Side-chain chemistry at a nanobody interface with a Marinobacter antitoxin domain

A surface that mixes charge with hydrocarbon poses a double problem: a binder must cover the nonpolar groups while compensating the charged ones for the water they lose. The site considered here, on an antitoxin Xre/MbcA/ParS-like toxin-binding domain-containing protein from Marinobacter, is such a surface. It is mostly helical, with acidic side chains set among arginines and leucines, and it extends into a short C-terminal tail. All structures and outcomes below come from computational prediction, and real binding may differ.

Target sequence: MQTKITTDGKNLFVPIPAVIVSQAGFEAGQLVELTVSEGAICLNEAPEDLRDSDLERLVALVHSEALELFEGDARAKYRWLSLPQESLGGRKPSEMLGSEEGIDAVRLLICRLEHGSVP

Starting nanobody: QVQLVESGGGLVQAGGSLRLSCAASGFTFSNYFMWWYRQAPGKEREWVAAINSSGRITWYADSVKGRFTISRDNAKNTVYLQMNSLKPEDTAVYYCNVYLSFYAGPPANYWGQGTQVTVSA

Predicted starting complex, target first:
Amino acid sequence: MQTKITTDGKNLFVPIPAVIVSQAGFEAGQLVELTVSEGAICLNEAPEDLRDSDLERLVALVHSEALELFEGDARAKYRWLSLPQESLGGRKPSEMLGSEEGIDAVRLLICRLEHGSVP
Amino acid sequence: QVQLVESGGGLVQAGGSLRLSCAASGFTFSNYFMWWYRQAPGKEREWVAAINSSGRITWYADSVKGRFTISRDNAKNTVYLQMNSLKPEDTAVYYCNVYLSFYAGPPANYWGQGTQVTVSA
């Protein structure tokens, strides 16, 4: 079977026929890991732990929520993300976005700043 | 539109158990923290428990720690509060809560109508 690499001007896409996906033991909506080996692009089952795409989604939520905290002022948002926060033990929010625990801490801080009272 | 509907409250004797449920709709449930609060007659609403988006991390007020367990089922858009070893001082209206802060909509707290829990001595 043949398929074609396409683009929307920003990203590249490859439609994969459902029969090929099924024969490889995958399902629509399943997260996969992409690797390059000997000139081939390989799709493998993603690890059990929090996947990179889930982490990217959560980081996008941090940026959206922080932007709202600063009422759409992107310069203020990025400045805040780069400043040490006492409620984060002196760490910068930008340094904590590599884990679910760090992301949750930043999101909870944003919620506290919006509400004034949360756990 | 955002809607939270609590259920599972009732009358129970001290030492008993209840499980509260909160059915959520109108937002992407799996993206947000969920919270339980309670309000006893003549008192301010107080925080009880919280759970992160995935359900892997939970937080509890000191007064309920070890007795209450918050959980969620993201496939059913539902958050739960398992309440064990209930005491008369747990008598309150219990509310589930979500705070939505996203660029496309108004940031706000959303509350359910509440479910009454009454613990008799």

Residues are numbered sequentially along each chain, without an antibody numbering scheme. Each candidate is made from, and compared with, the best design so far, called the parent. Substitutions always refer to the binder.

The first candidate is R56→K/P107→G. In the parent, R56 of CDR2 forms a salt bridge with target E100, and P107 of CDR3 rests against target E68. The pair is predicted to weaken binding. The model cannot place this variant reliably; shorter reach at 56 or a looser loop at 107 could be responsible.

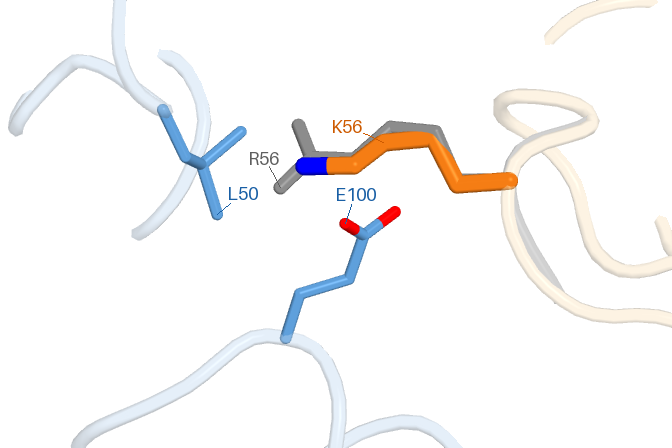
R56→K overlaid on the parent's pose near target L50 and E100, with the old side chain gray, the new one orange and target residues blue. Here and below, any dashes link polar atoms that lie close in one sampled model; the discussion ignores those that don't recur across predictions.

Y32→R changes a CDR1 tyrosine that only grazes target E65 and R107. The candidate ranks lower and has no dependable pose. Such light contacts explain little, though the ring may help to shape its loop.

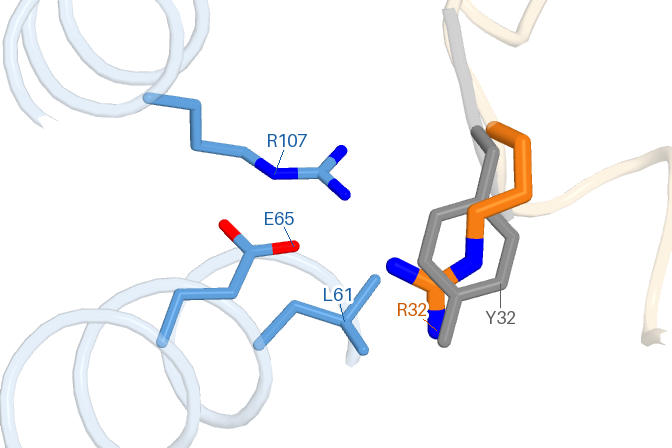
Y32→R on the parent's pose, beside target L61, E65 and R107.

N31→I replaces a CDR1 residue that hydrogen-bonds to target R57, lies against L61 and makes a backbone hydrogen bond to R107. Predicted affinity is lower, and the binding mode becomes uncertain. Isoleucine cannot hydrogen-bond through its side chain, which plausibly costs the link to the target's R57.

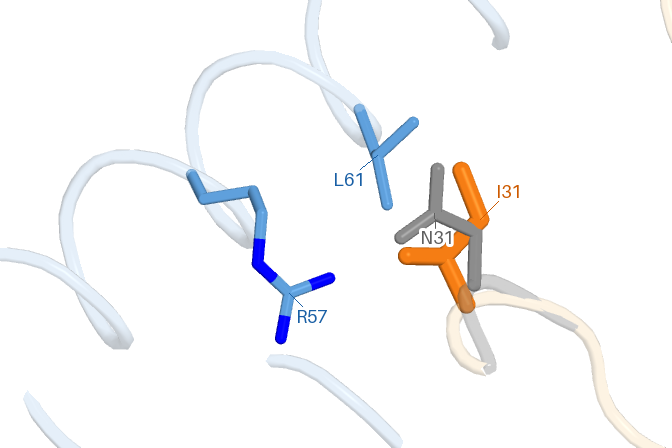
N31→I on the parent's pose, with target R57 and L61.

Y32→L/W35→V alters the lightly engaged tyrosine together with a tryptophan that covers target P119. This combination underperforms in silico, with no trustworthy placement. Aromatic rings stack well on proline and valine offers much less surface, but either substitution could be the cause.

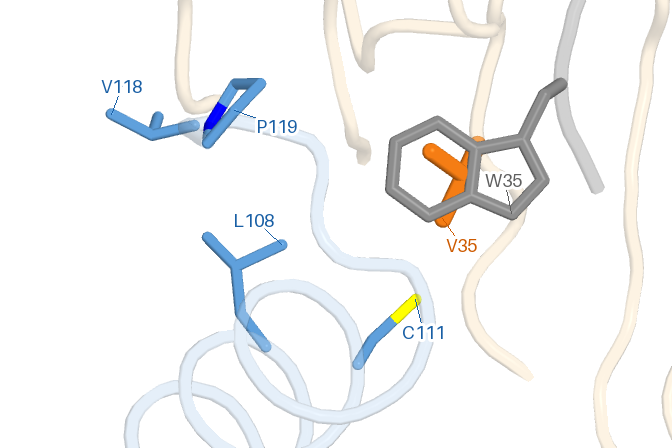
W35→V near target L108, C111, V118 and P119.

In CDR2, S53→Y exchanges a serine that hydrogen-bonds to target R107. The result is expected to be a weaker binder. No convincing complex emerges, perhaps because a large ring does not fit where a small side chain approaches the helix.

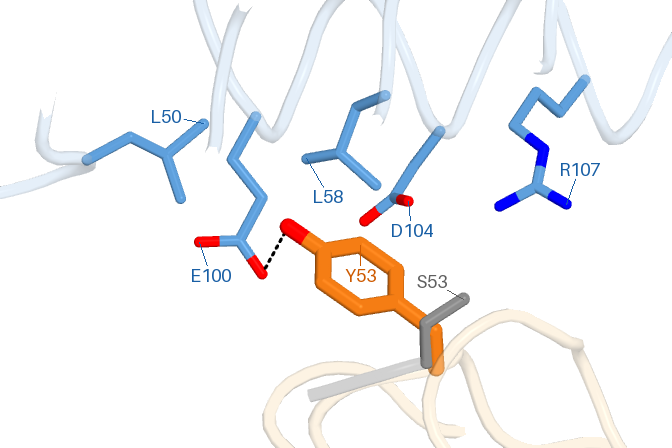
S53→Y among target L58, E100, D104 and R107.

S101→D/P107→F acts on CDR3, where the serine brushes target E65 and E68 and the proline meets E68. It ranks below the parent, and its orientation is unresolved. Aspartate could be repelled by the two glutamates, while phenylalanine offers them no complementary charge.

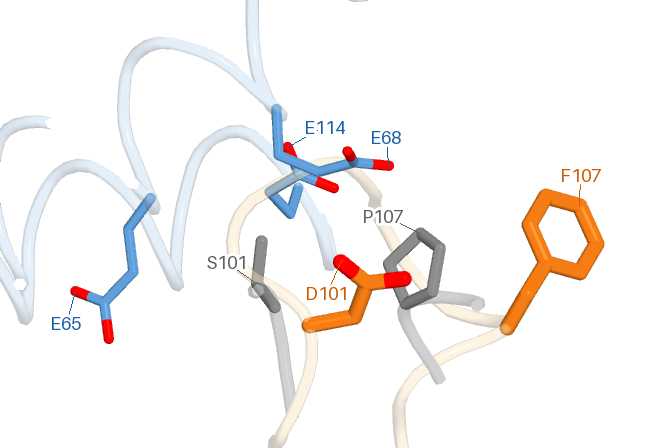
S101→D/P107→F on the parent's pose, with target E65, E68 and E114.

N31→F/F33→P replaces the hydrogen-bonding asparagine and a phenylalanine that lies across target D104, R107 and L108. Binding is predicted to weaken, and the model settles on no clear arrangement. A polar side chain and a broad packing surface disappear together, and proline may also distort CDR1.

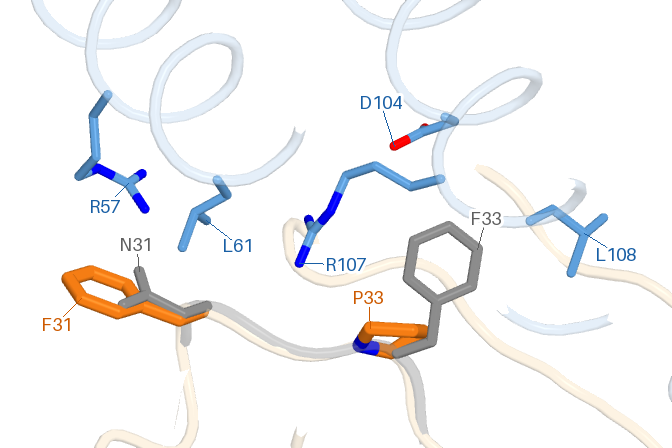
N31→F/F33→P on the parent's pose, facing target R57, L61, D104, R107 and L108.

Y99→S concerns the CDR3 ring that sits against target C111, E114 and H115. The candidate underperforms in silico and cannot be positioned with confidence. Serine keeps a hydroxyl but little bulk, so the ring probably matters for covering this end of the helix.

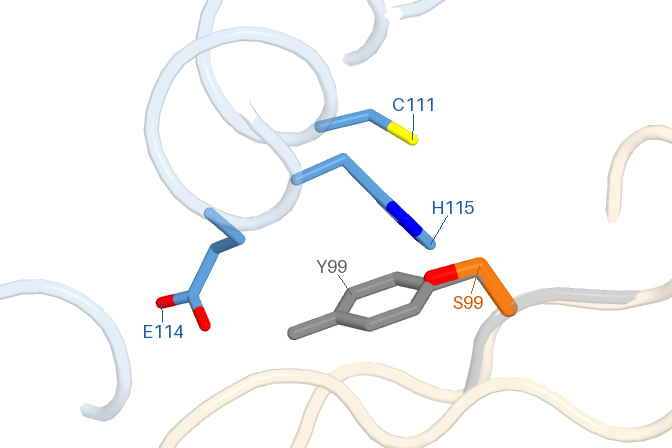
Y99→S on the parent's pose, by target C111, E114 and H115.

F33→G/S54→V exchanges the phenylalanine over target D104, R107 and L108 and a serine that hydrogen-bonds to target E100. Predicted affinity falls, with no reliable geometry to inspect. Glycine would leave a gap and valine cannot donate the serine's bond, although their separate costs are unknown.

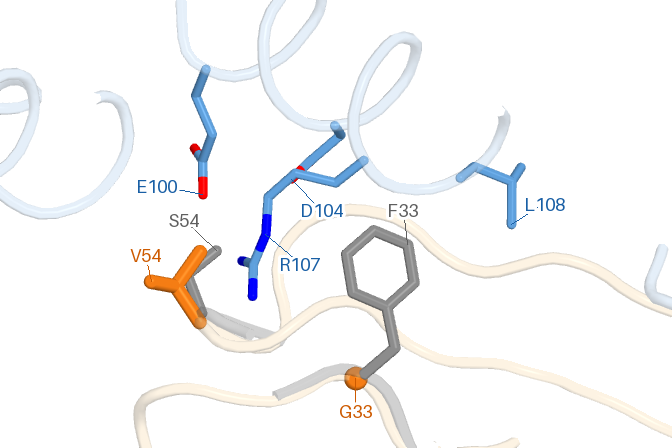
F33→G/S54→V on the parent's pose, with target E100, D104, R107 and L108.

Y32→E puts an acid in place of the tyrosine bordering target E65 and R107. It ranks lower, again without a credible pose. Since both charges underperform here, loss of the tyrosine is a likelier explanation than simple repulsion.

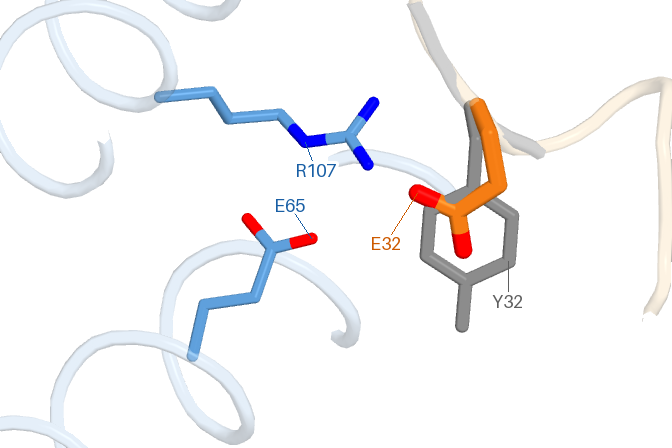
Y32→E on the parent's pose, between target E65 and R107.

P107→A changes only the proline next to target E68. A weaker binder is expected, and its placement is uncertain. Alanine may give up the proline's backbone restraint while adding no interaction in return.

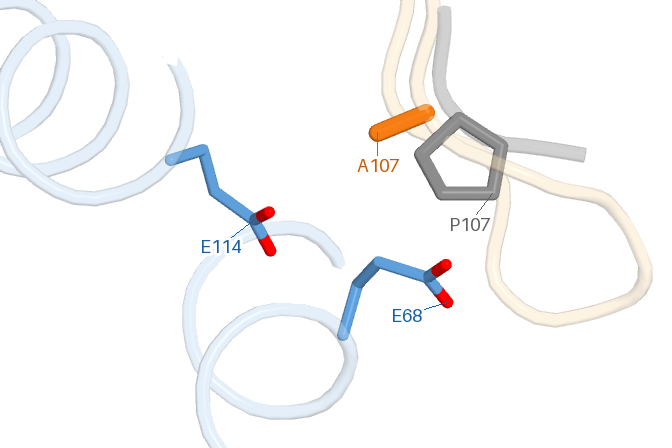
P107→A near target E68 and E114.

S30→A/Y32→H modifies two peripheral CDR1 residues, the serine skimming target R57 and the tyrosine skimming E65 and R107. The pair underperforms in silico and yields no well-defined complex. Histidine may be an inadequate substitute for tyrosine despite its ring, but a cost from the alanine cannot be excluded.

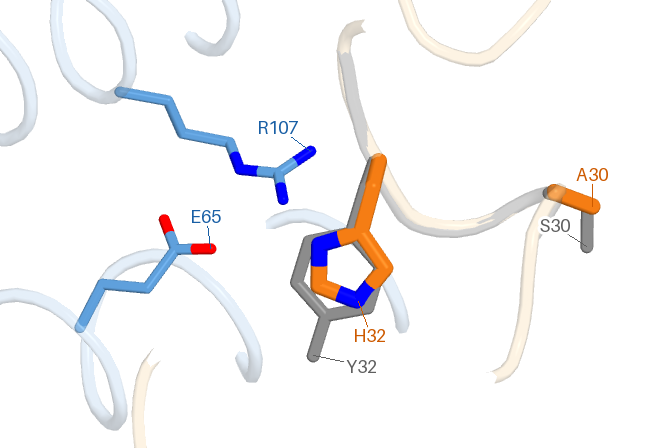
S30→A/Y32→H on the parent's pose, with target E65 and R107.

P107→K gives a long, basic side chain to the position where proline meets target E68. It is predicted to strengthen binding greatly and becomes the parent. Lysine keeps the contact with E68, and binder Y103 gains one with target G72. No salt bridge from the lysine is evident in this model, but a positive charge near target E68 and E114 plausibly supplies an attraction that glycine, alanine and phenylalanine cannot.

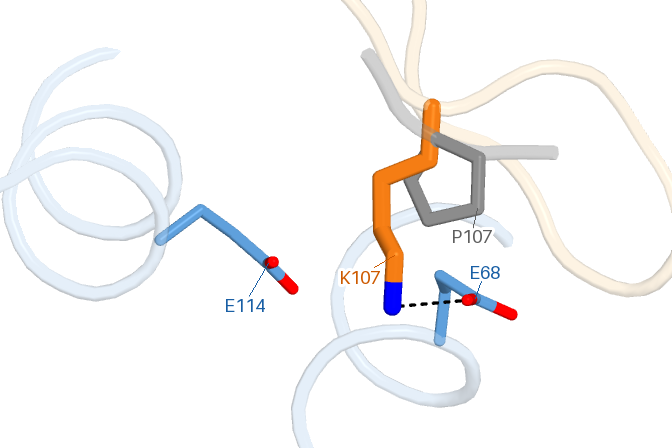
P107→K near target E68 and E114.

R56→G/F102→Y is made on this new parent, in which R56 forms salt bridges with target E100 and E101, and F102 lightly meets S64 and E68. Predicted affinity is far lower. G56 has no persistent contact, whereas Y102 makes the same slight contacts as before. The lost salt bridges are therefore the likelier cause, though the two substitutions are not separated.

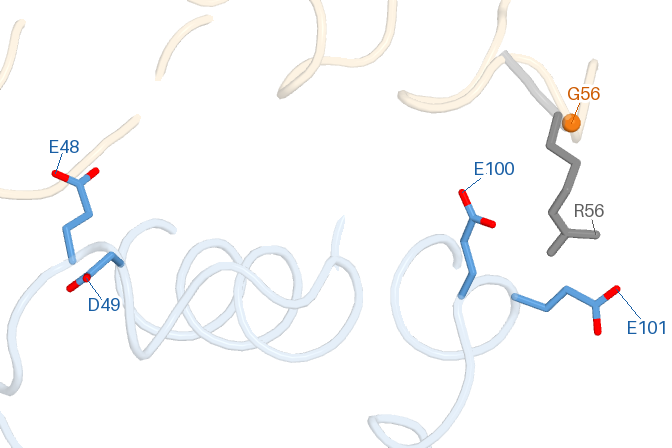
R56→G near target E48, D49, E100 and E101.

K107→G removes the side chain lying against target E68. The candidate ranks far lower. Glycine makes no lasting contact with the target, which suggests that the earlier gain comes from lysine itself and not merely from removing proline.

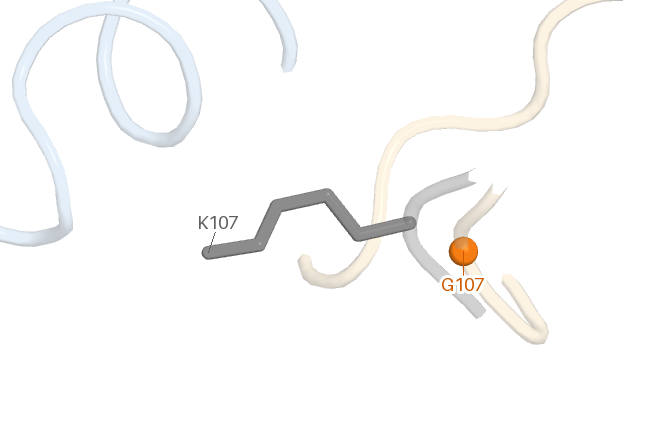
K107→G, with the parent binder overlaid on the new pose and no target residue near enough to draw.

S53→T/I57→R changes the serine bonded to target R107 and an isoleucine resting on target E101. It outperforms the parent in silico by a wide margin, and both substitutions are carried forward. The binder's new R57 retains the E101 contact and adds a salt bridge with target D104. T53 gives up the hydrogen bond and only brushes target L58, E100 and R107, while binder Y103 loses contact with target L67 and G72. The added charge pair probably outweighs these losses, although neither substitution is tested alone.

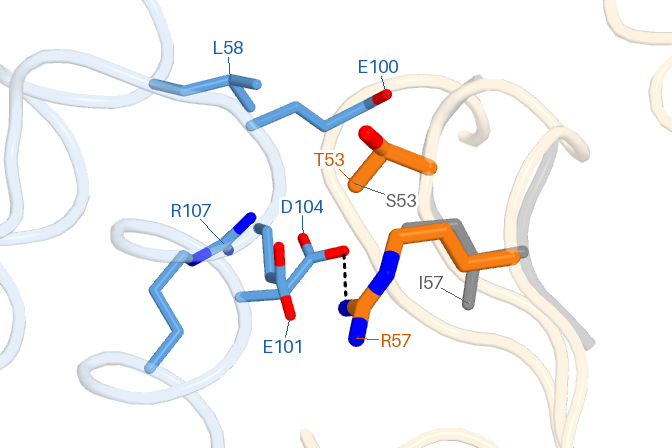
S53→T/I57→R among target L58, E100, E101, D104 and R107.

F33→Y/N109→D adds a hydroxyl to the ring lying on target D104 and L108, and acidifies a CDR3 residue that grazes target H115. This is expected to be a much weaker binder, and the parent is retained. The nanobody shifts: Y33 now meets target D54 and hydrogen-bonds to E100, D109 forms a salt bridge with target R57, and binder W59 reaches D104. Meanwhile, binder Y99 leaves target C111 and V118. The new polar contacts apparently do not repay the lost packing, and either substitution might drive the movement.

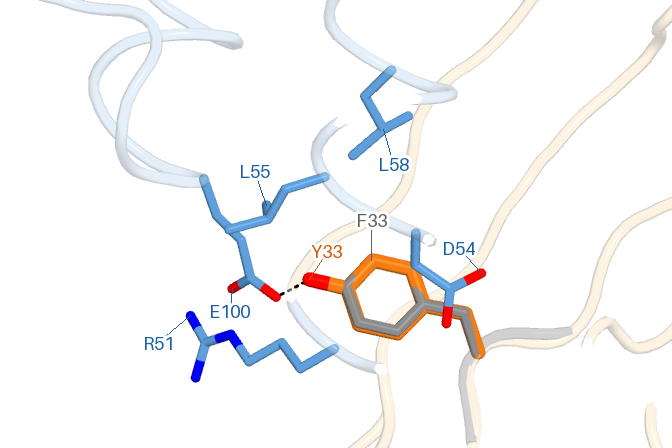
F33→Y, with the parent binder overlaid on the new pose, near target D54, L55, L58 and E100.

The best design overall thus carries S53→T/I57→R/P107→K. It ranks far above the starting nanobody, and its interface is predicted with confidence.

Final nanobody: QVQLVESGGGLVQAGGSLRLSCAASGFTFSNYFMWWYRQAPGKEREWVAAINTSGRRTWYADSVKGRFTISRDNAKNTVYLQMNSLKPEDTAVYYCNVYLSFYAGPKANYWGQGTQVTVSA

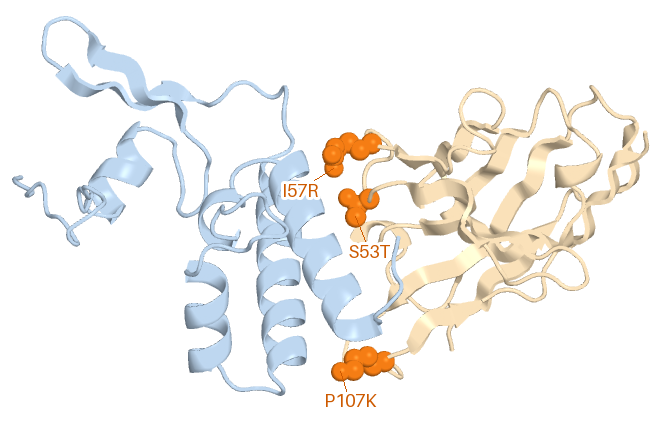
The final complex, with the target pale blue, the binder pale orange and side chains that differ from the start as orange spheres.

On this target, the predictions favor long, basic side chains facing the acidic patches. In the final model, binder R56 pairs with target E100, binder R57 with D104, and binder K107 with E114. Small polar residues complete the network: binder N52 and S54 hydrogen-bond to E100, N52 also to D104, and N31 to the target's R57, while the backbone of binder F102 bonds to E68.

The nonpolar surface is best served, in these models, by aromatic rings. Binder F33 lies on target D104 and L108, W35 on L108, V118 and P119, and Y99 on C111, H115 and V118, with framework Y37 and W47 closing around P119. The predictions disfavor shrinking Y99, replacing Y32 despite its slight contacts, putting isoleucine at 31 or tyrosine at 53, and placing glycine or alanine at 107. Evidence against altering F33, W35, S54 or R56, or adding acids to CDR3, comes only from paired substitutions and is less specific. Added charge pairs appear most useful when they leave the aromatic packing in place.